A phenylalanine on a helix, surrounded by lysine and arginine side chains, marked the chosen site on SdhE, an FAD assembly factor from a Magnetococcales bacterium. A 94-residue minibinder was varied against this surface. All structures were modeled, and the changes in binding were estimated from them without any experimental test.

Target sequence: MTDILKKEIQFRGQRRGIKELDMIMGRFIENELNHLNEDELTALRNILLESDLDLLAYFQNEKPLPPHLNADLFIKIKKNYHPSI

Starting binder: SGANRREIERIKEEVKNNRLSEAELMAYIDRVDREIRAMTELTPELKETMLDLLEELRTGRGIDSVQELKDGLVHALEIIIAALEYAERKAAAQ

Co-folded model of the target and the binder:
Amino acid sequence: MTDILKKEIQFRGQRRGIKELDMIMGRFIENELNHLNEDELTALRNILLESDLDLLAYFQNEKPLPPHLNADLFIKIKKNYHPSI
Amino acid sequence: SGANRREIERIKEEVKNNRLSEAELMAYIDRVDREIRAMTELTPELKETMLDLLEELRTGRGIDSVQELKDGLVHALEIIIAALEYAERKAAAQ
């Protein structure tokens, strides 16, 4: 199951319609995927199910992160892309 | 048991090893969609996930060429094969 979930995450993260999201998600997956536990993998899948426009708005602080998305993981993704923050 | 996995493996090799048009790739996607729906060894959750991956390919998100569609289909087929291998291991453990 964990291997299938990782493959799904790679599939969904590699194929974004916005280049910035390709970079953000691709970098995080490349660096962190094999370090995530099953709960974190499930949380990442849930983030990747969001639309490109919503994700971009969350990353740009134009919309608040909804409560069904894992805030700690979202912060980790942001830090991996912009490690100074 | 194993017949569905071997069929999907055969489809993956056909897709990898042939020059295929966009229309032919879409036809393979439709065929795999039908085969997944007919399978009995996948959980409803795995079926839904596999069918959703195929639907993402149909929409073309992040796909800018026939080669990228081909690569995406091969990637989806690898995931389907992994799901079928998992189902076979679970059945063998009963």

That phenylalanine, Phe11, lay against Leu53 and Leu57 from the binder's third helix and His75, Ala76 and Ile79 from its fourth. Nearby, the binder's Asp52 and Glu56 formed salt bridges with target Arg12. Each trial was built on and compared with the reference, meaning the best design up to that point.

The first trial, Tyr86Ile, left predicted binding about the same. In the fourth helix, the tyrosine had rested on target Met1 and Ile4, whereas the shorter isoleucine reached only Ile4. Elsewhere, binder Leu53 picked up a contact with target Arg12. The substitution was not kept.

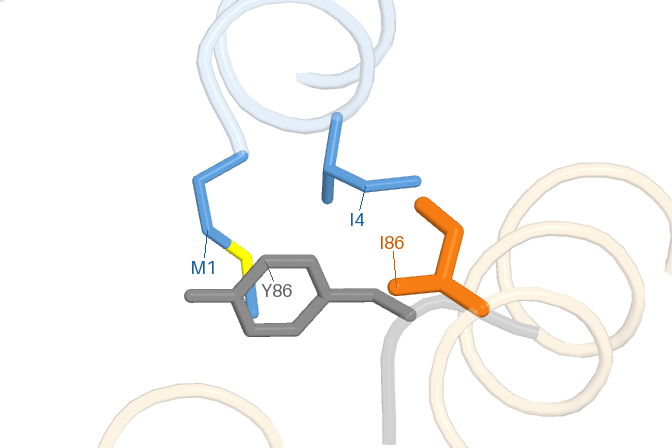
Tyr86Ile beside target Met1 and Ile4, with the old side chain in gray, the new one in orange and target residues in blue. Dashes in these pictures mark polar contacts in a single prediction; the text counts only contacts that most of the models share.

With Asp52Trp, predicted binding was far weaker. The binder's aspartate, in the third helix, had paired with target Arg12, and the tryptophan variant could not be placed on the target with any confidence. Losing the charge, adding a bulky ring, or both could have been responsible. The aspartate stayed.

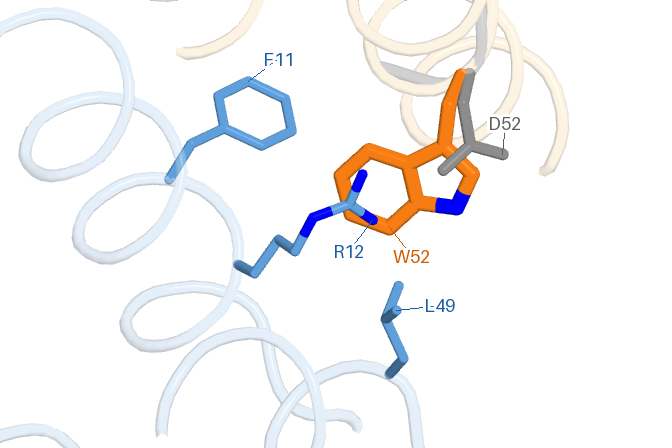
Asp52Trp laid onto the reference pose, with target Phe11, Arg12 and Leu49.

The third trial combined Asp64Arg with Ala82Asp and outperformed the reference in silico. Loop residue 64, previously without a stable contact, now brushed target Arg16 and Asp22. In the fourth helix, Asp82 kept the alanine's packing against target Lys7 and added a salt bridge to it, while binder Leu53 gained contact with target Arg12. Better charge matching was a plausible cause, though neither substitution was tested alone. Both were carried forward.

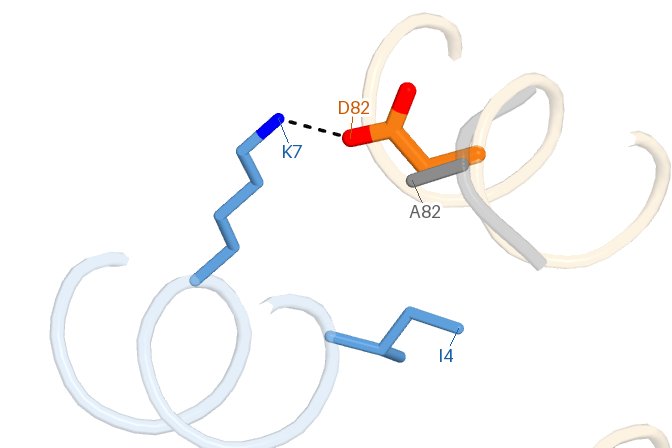
Ala82Asp with target Ile4 and Lys7.

Arg61Glu underperformed in silico by a wide margin and was dropped. The loop arginine had hydrogen-bonded to the backbone of target Arg15 and lain against target Arg16, despite their shared positive charge. An acid might seem a natural partner there, but the glutamate made no lasting contact and the binder adopted a different pose.

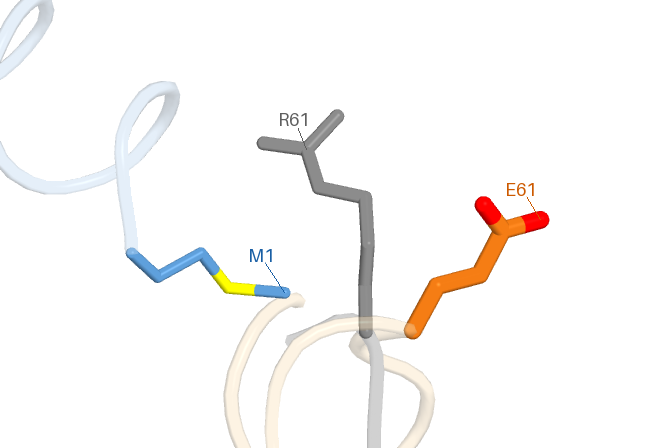
Arg61Glu with target Met1, the reference binder overlaid on the variant's pose.

Arg61Lys gave stronger predicted binding and became the new reference. The lysine stayed near target Arg16 but gave up both the packing and the backbone hydrogen bond, so the contacts did not explain the gain. Set beside the glutamate result, it suggested that this loop position suited a positive side chain, even next to a target arginine.

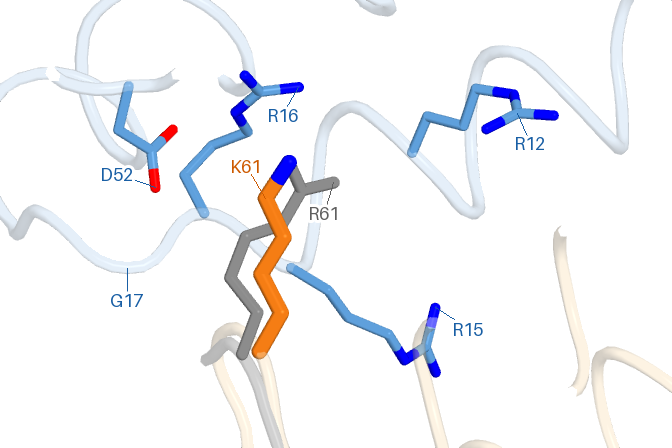
Arg61Lys among target Arg12, Arg15, Arg16, Gly17 and Asp52.

When Val32Leu and Lys61Glu were made together, predicted binding became much weaker, and neither was kept. Position 32, in the second helix, had no consistent contact with the target before or after. Glu61 lost the lysine's place near target Arg16, and the pose changed again. The resemblance to Arg61Glu pointed toward the glutamate, although an effect of the leucine could not be excluded.

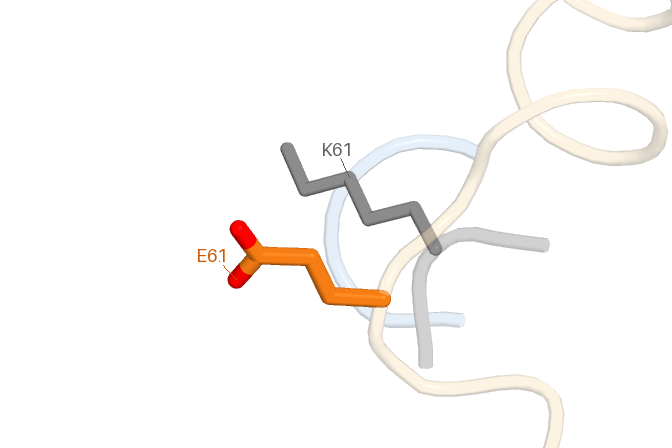
Lys61Glu, with the reference binder overlaid on the variant's pose and no target residue near enough to draw.

In the seventh trial, Tyr86Glu underperformed the reference in silico. The ring's packing against target Met1 and Ile4 gave way to a hydrogen bond with the Met1 backbone. Since isoleucine had been tolerated, this edge of the site seemed to prefer a hydrophobic partner to a charged one. Tyrosine was retained.

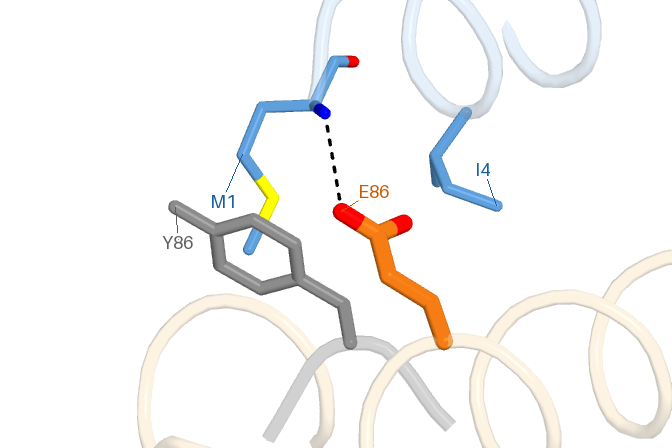
Tyr86Glu next to target Met1 and Ile4.

Thr49Asp made predicted binding far weaker and was discarded. In the reference, this third-helix threonine sat against target Glu8 and hydrogen-bonded to target Arg45. The aspartate instead formed a salt bridge with target Arg15, in a different pose. Repulsion from Glu8 may have disfavored the original arrangement, a reminder to judge a new salt bridge together with the pose it belongs to.

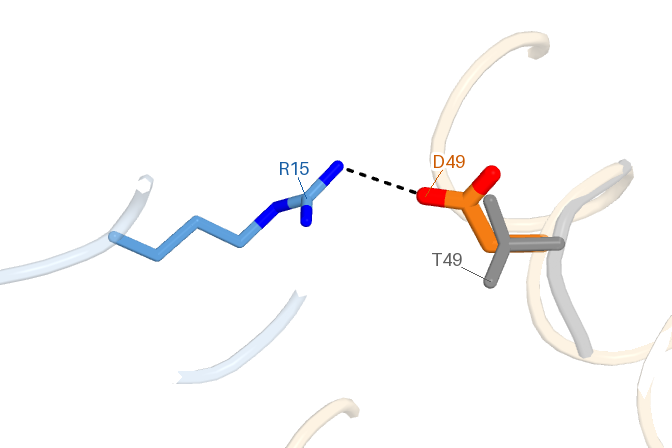
Thr49Asp and target Arg15, with the reference binder superimposed on the variant's pose.

Next came Glu78Asp, which outperformed the reference in silico and replaced it. The glutamate, in the fourth helix, had made no persistent contact, and the shorter aspartate only grazed target Lys7. Binder His75, however, gained a hydrogen bond to the backbone of that lysine. The benefit may therefore have come indirectly, from a small change in how the helix sat.

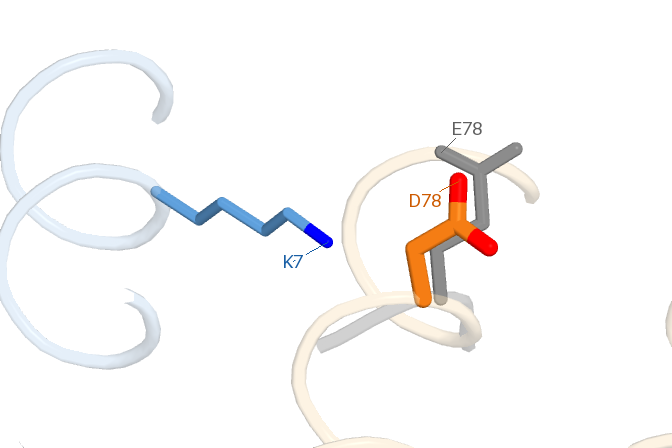
Glu78Asp with target Lys7.

Predicted binding was stronger with Glu56Met, and the substitution was adopted. This third-helix position traded its salt bridge to target Arg12 for packing against both Phe11 and Arg12. Binder Lys61 also gained a salt bridge with the target's Asp52, and binder Ala76 recovered a Phe11 contact that had lapsed along the way. Flexible, nonpolar methionine can cover both an aromatic ring and the carbon stem of an arginine, which perhaps outweighed the lost ion pair.

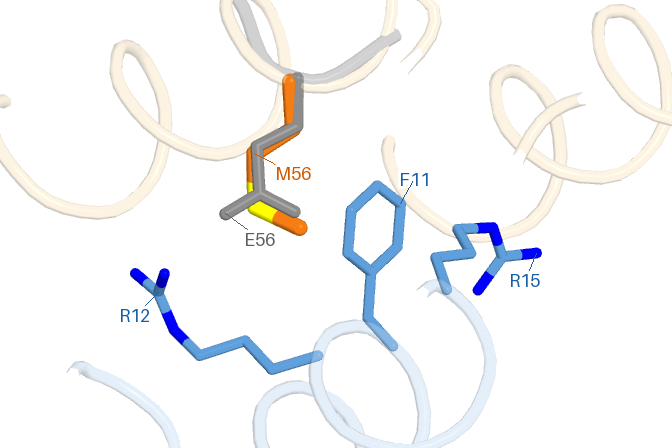
Glu56Met alongside target Phe11, Arg12 and Arg15.

The eleventh trial, Gly62Glu, underperformed heavily in silico. The loop glycine had lightly touched target Arg15 and Arg16. With glutamate the binder sat differently, placing the new side chain against target Met1 with a hydrogen bond to the backbone of target Thr2. The loop may have needed glycine's small size or its unusual backbone freedom, and glycine remained.

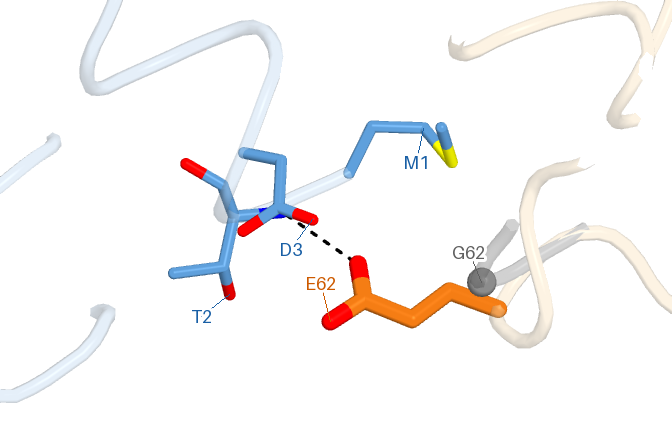
Gly62Glu with target Met1, Thr2 and Asp3, the reference binder laid onto the variant's pose.

Met56Trp made no appreciable difference to predicted binding. Tryptophan kept the contacts with target Phe11 and Arg12, reached target Arg15 and hydrogen-bonded to its backbone. Binder Lys61 came to lie against target Arg16, but binder Ala76 lost its hold on Phe11. The gains and the loss may have offset each other, and the reference kept methionine.

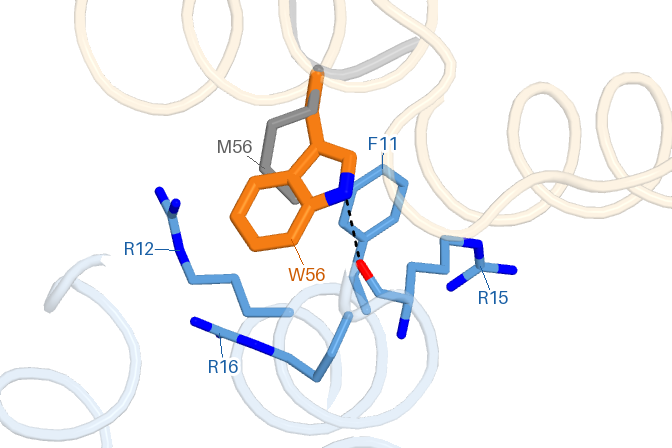
Met56Trp among target Phe11, Arg12, Arg15 and Arg16.

Pairing Leu53Met with Leu57Met weakened predicted binding, so both third-helix leucines stayed. The methionines still met target Phe11, but position 53 no longer reached target Arg12. In the fourth helix, His75 lost its hydrogen bond to the target's Lys7 backbone, and Asp82 lost contact with target Ile4. Branched leucine may have seated the helices better, though the trial could not separate the two positions.

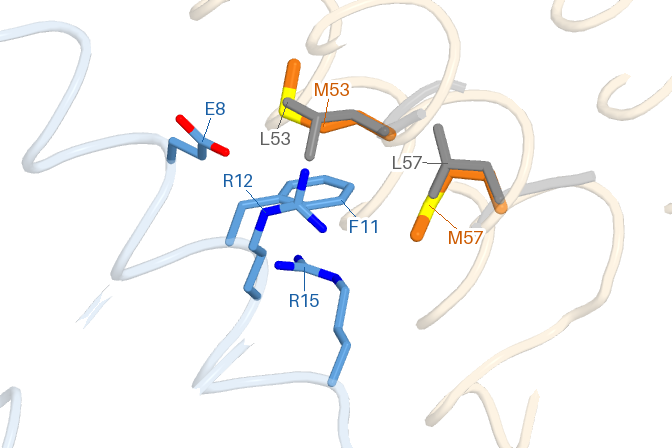
Leu53Met and Leu57Met with target Glu8, Phe11, Arg12 and Arg15.

Asp82Ser underperformed in silico and was set aside. The aspartate had rested on target Ile4 and formed a salt bridge with target Lys7, whereas serine offered only a hydrogen bond to Lys7. Binder Asp78 took over the salt bridge, apparently without making up the difference. This supported a contribution from Asp82 itself.

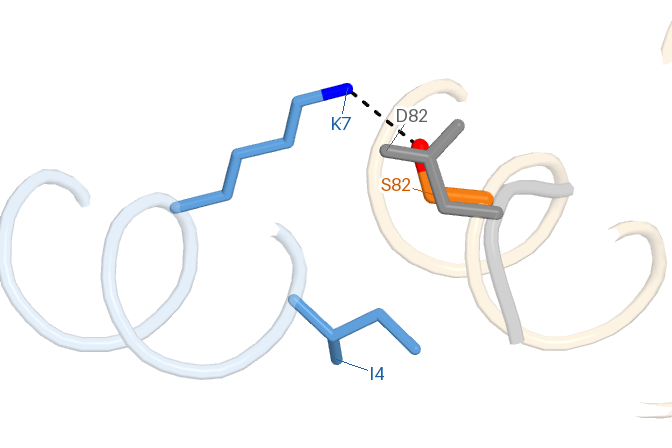
Asp82Ser beside target Ile4 and Lys7.

With Ala76Thr, the design performed about as well as the reference in silico. The fourth-helix alanine had fitted against target Phe11, while the larger threonine only skimmed it. Binder Ile79 also lost its packing with Phe11, as did binder Met56 with target Arg12. The contacts did not show why these losses cost so little. Alanine was kept.

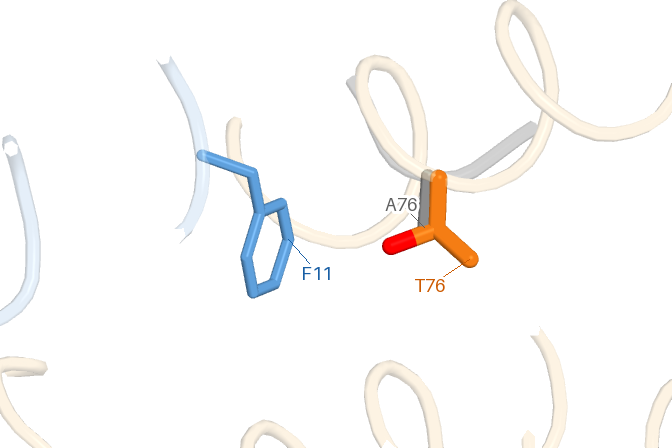
Ala76Thr facing target Phe11.

Leu53Asn led to weaker predicted binding and was not carried forward. Leucine had lain against target Phe11 and Arg12. Asparagine still touched Phe11 and added a hydrogen bond to target Glu8, but lost Arg12. Burying an amide means stripping water from it, and the new bond probably did not repay that cost and the reduced nonpolar packing.

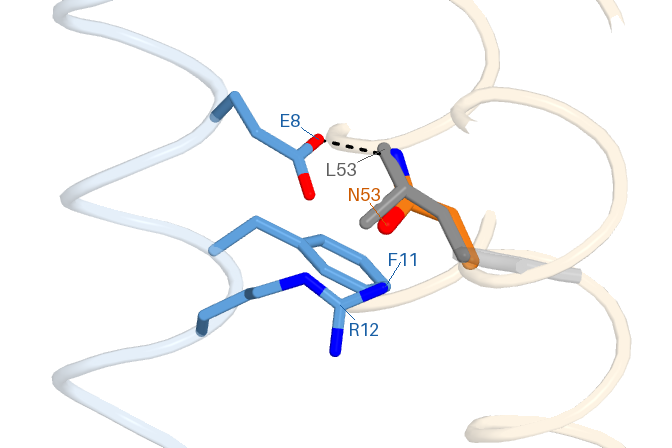
Leu53Asn with target Glu8, Phe11 and Arg12.

Tyr86Leu left predicted binding essentially unchanged, and tyrosine stayed. In this reference the ring touched only target Met1, while leucine reached both Met1 and Ile4. Together with the isoleucine and glutamate trials, this suggested that hydrophobic character mattered more here than exact shape.

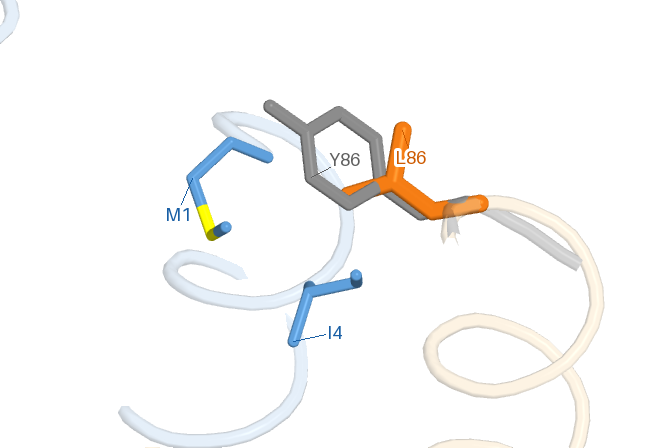
Tyr86Leu near target Met1 and Ile4.

The best design overall was the reference established in the tenth trial, carrying Glu56Met, Arg61Lys, Asp64Arg, Glu78Asp and Ala82Asp. Its predicted binding was far stronger than that of the starting binder. The interface was modeled with confidence and included a salt bridge between binder Arg64 and target Asp22.

Final binder: SGANRREIERIKEEVKNNRLSEAELMAYIDRVDREIRAMTELTPELKETMLDLLEMLRTGKGIRSVQELKDGLVHALDIIIDALEYAERKAAAQ

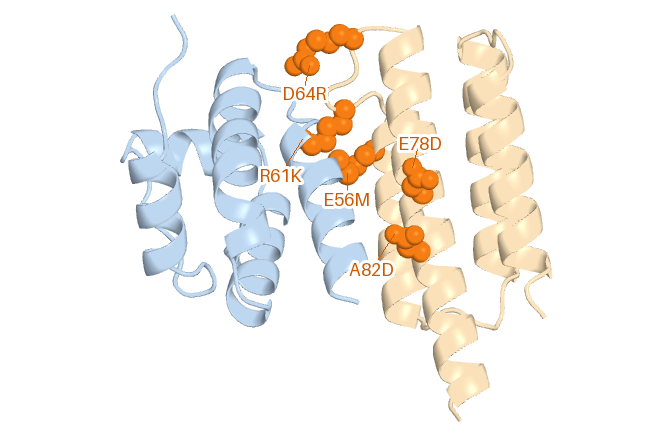
The whole final complex, with the target in pale blue, the binder in pale orange and the side chains that differ from the start as orange spheres.

Taken together, the predictions favored a largely nonpolar cradle for target Phe11, formed by binder Leu53, Met56, Leu57, Ala76 and Ile79. Binder His75, which like Ile79 was never varied, added packing and hydrogen bonds. Position 56 did better with methionine or tryptophan than with glutamate, position 76 tolerated threonine, and position 86 accepted tyrosine, leucine or isoleucine against the target's N-terminal residues.

Around that core, the models favored binder Asp52 facing target Arg12, and binder Asp78 and Asp82 near target Lys7. They also favored threonine at binder position 49 and a loop with Lys61 and Gly62, accompanied by Arg64, whose separate contribution was not tested. They disfavored tryptophan at 52, asparagine at 53, methionines at 53 and 57 together, serine at 82 and glutamate at 86. Above all, they argued against adding acids simply because the site was rich in positive charge: every variant with an acid at binder position 49, 61 or 62 changed pose and had much weaker predicted binding.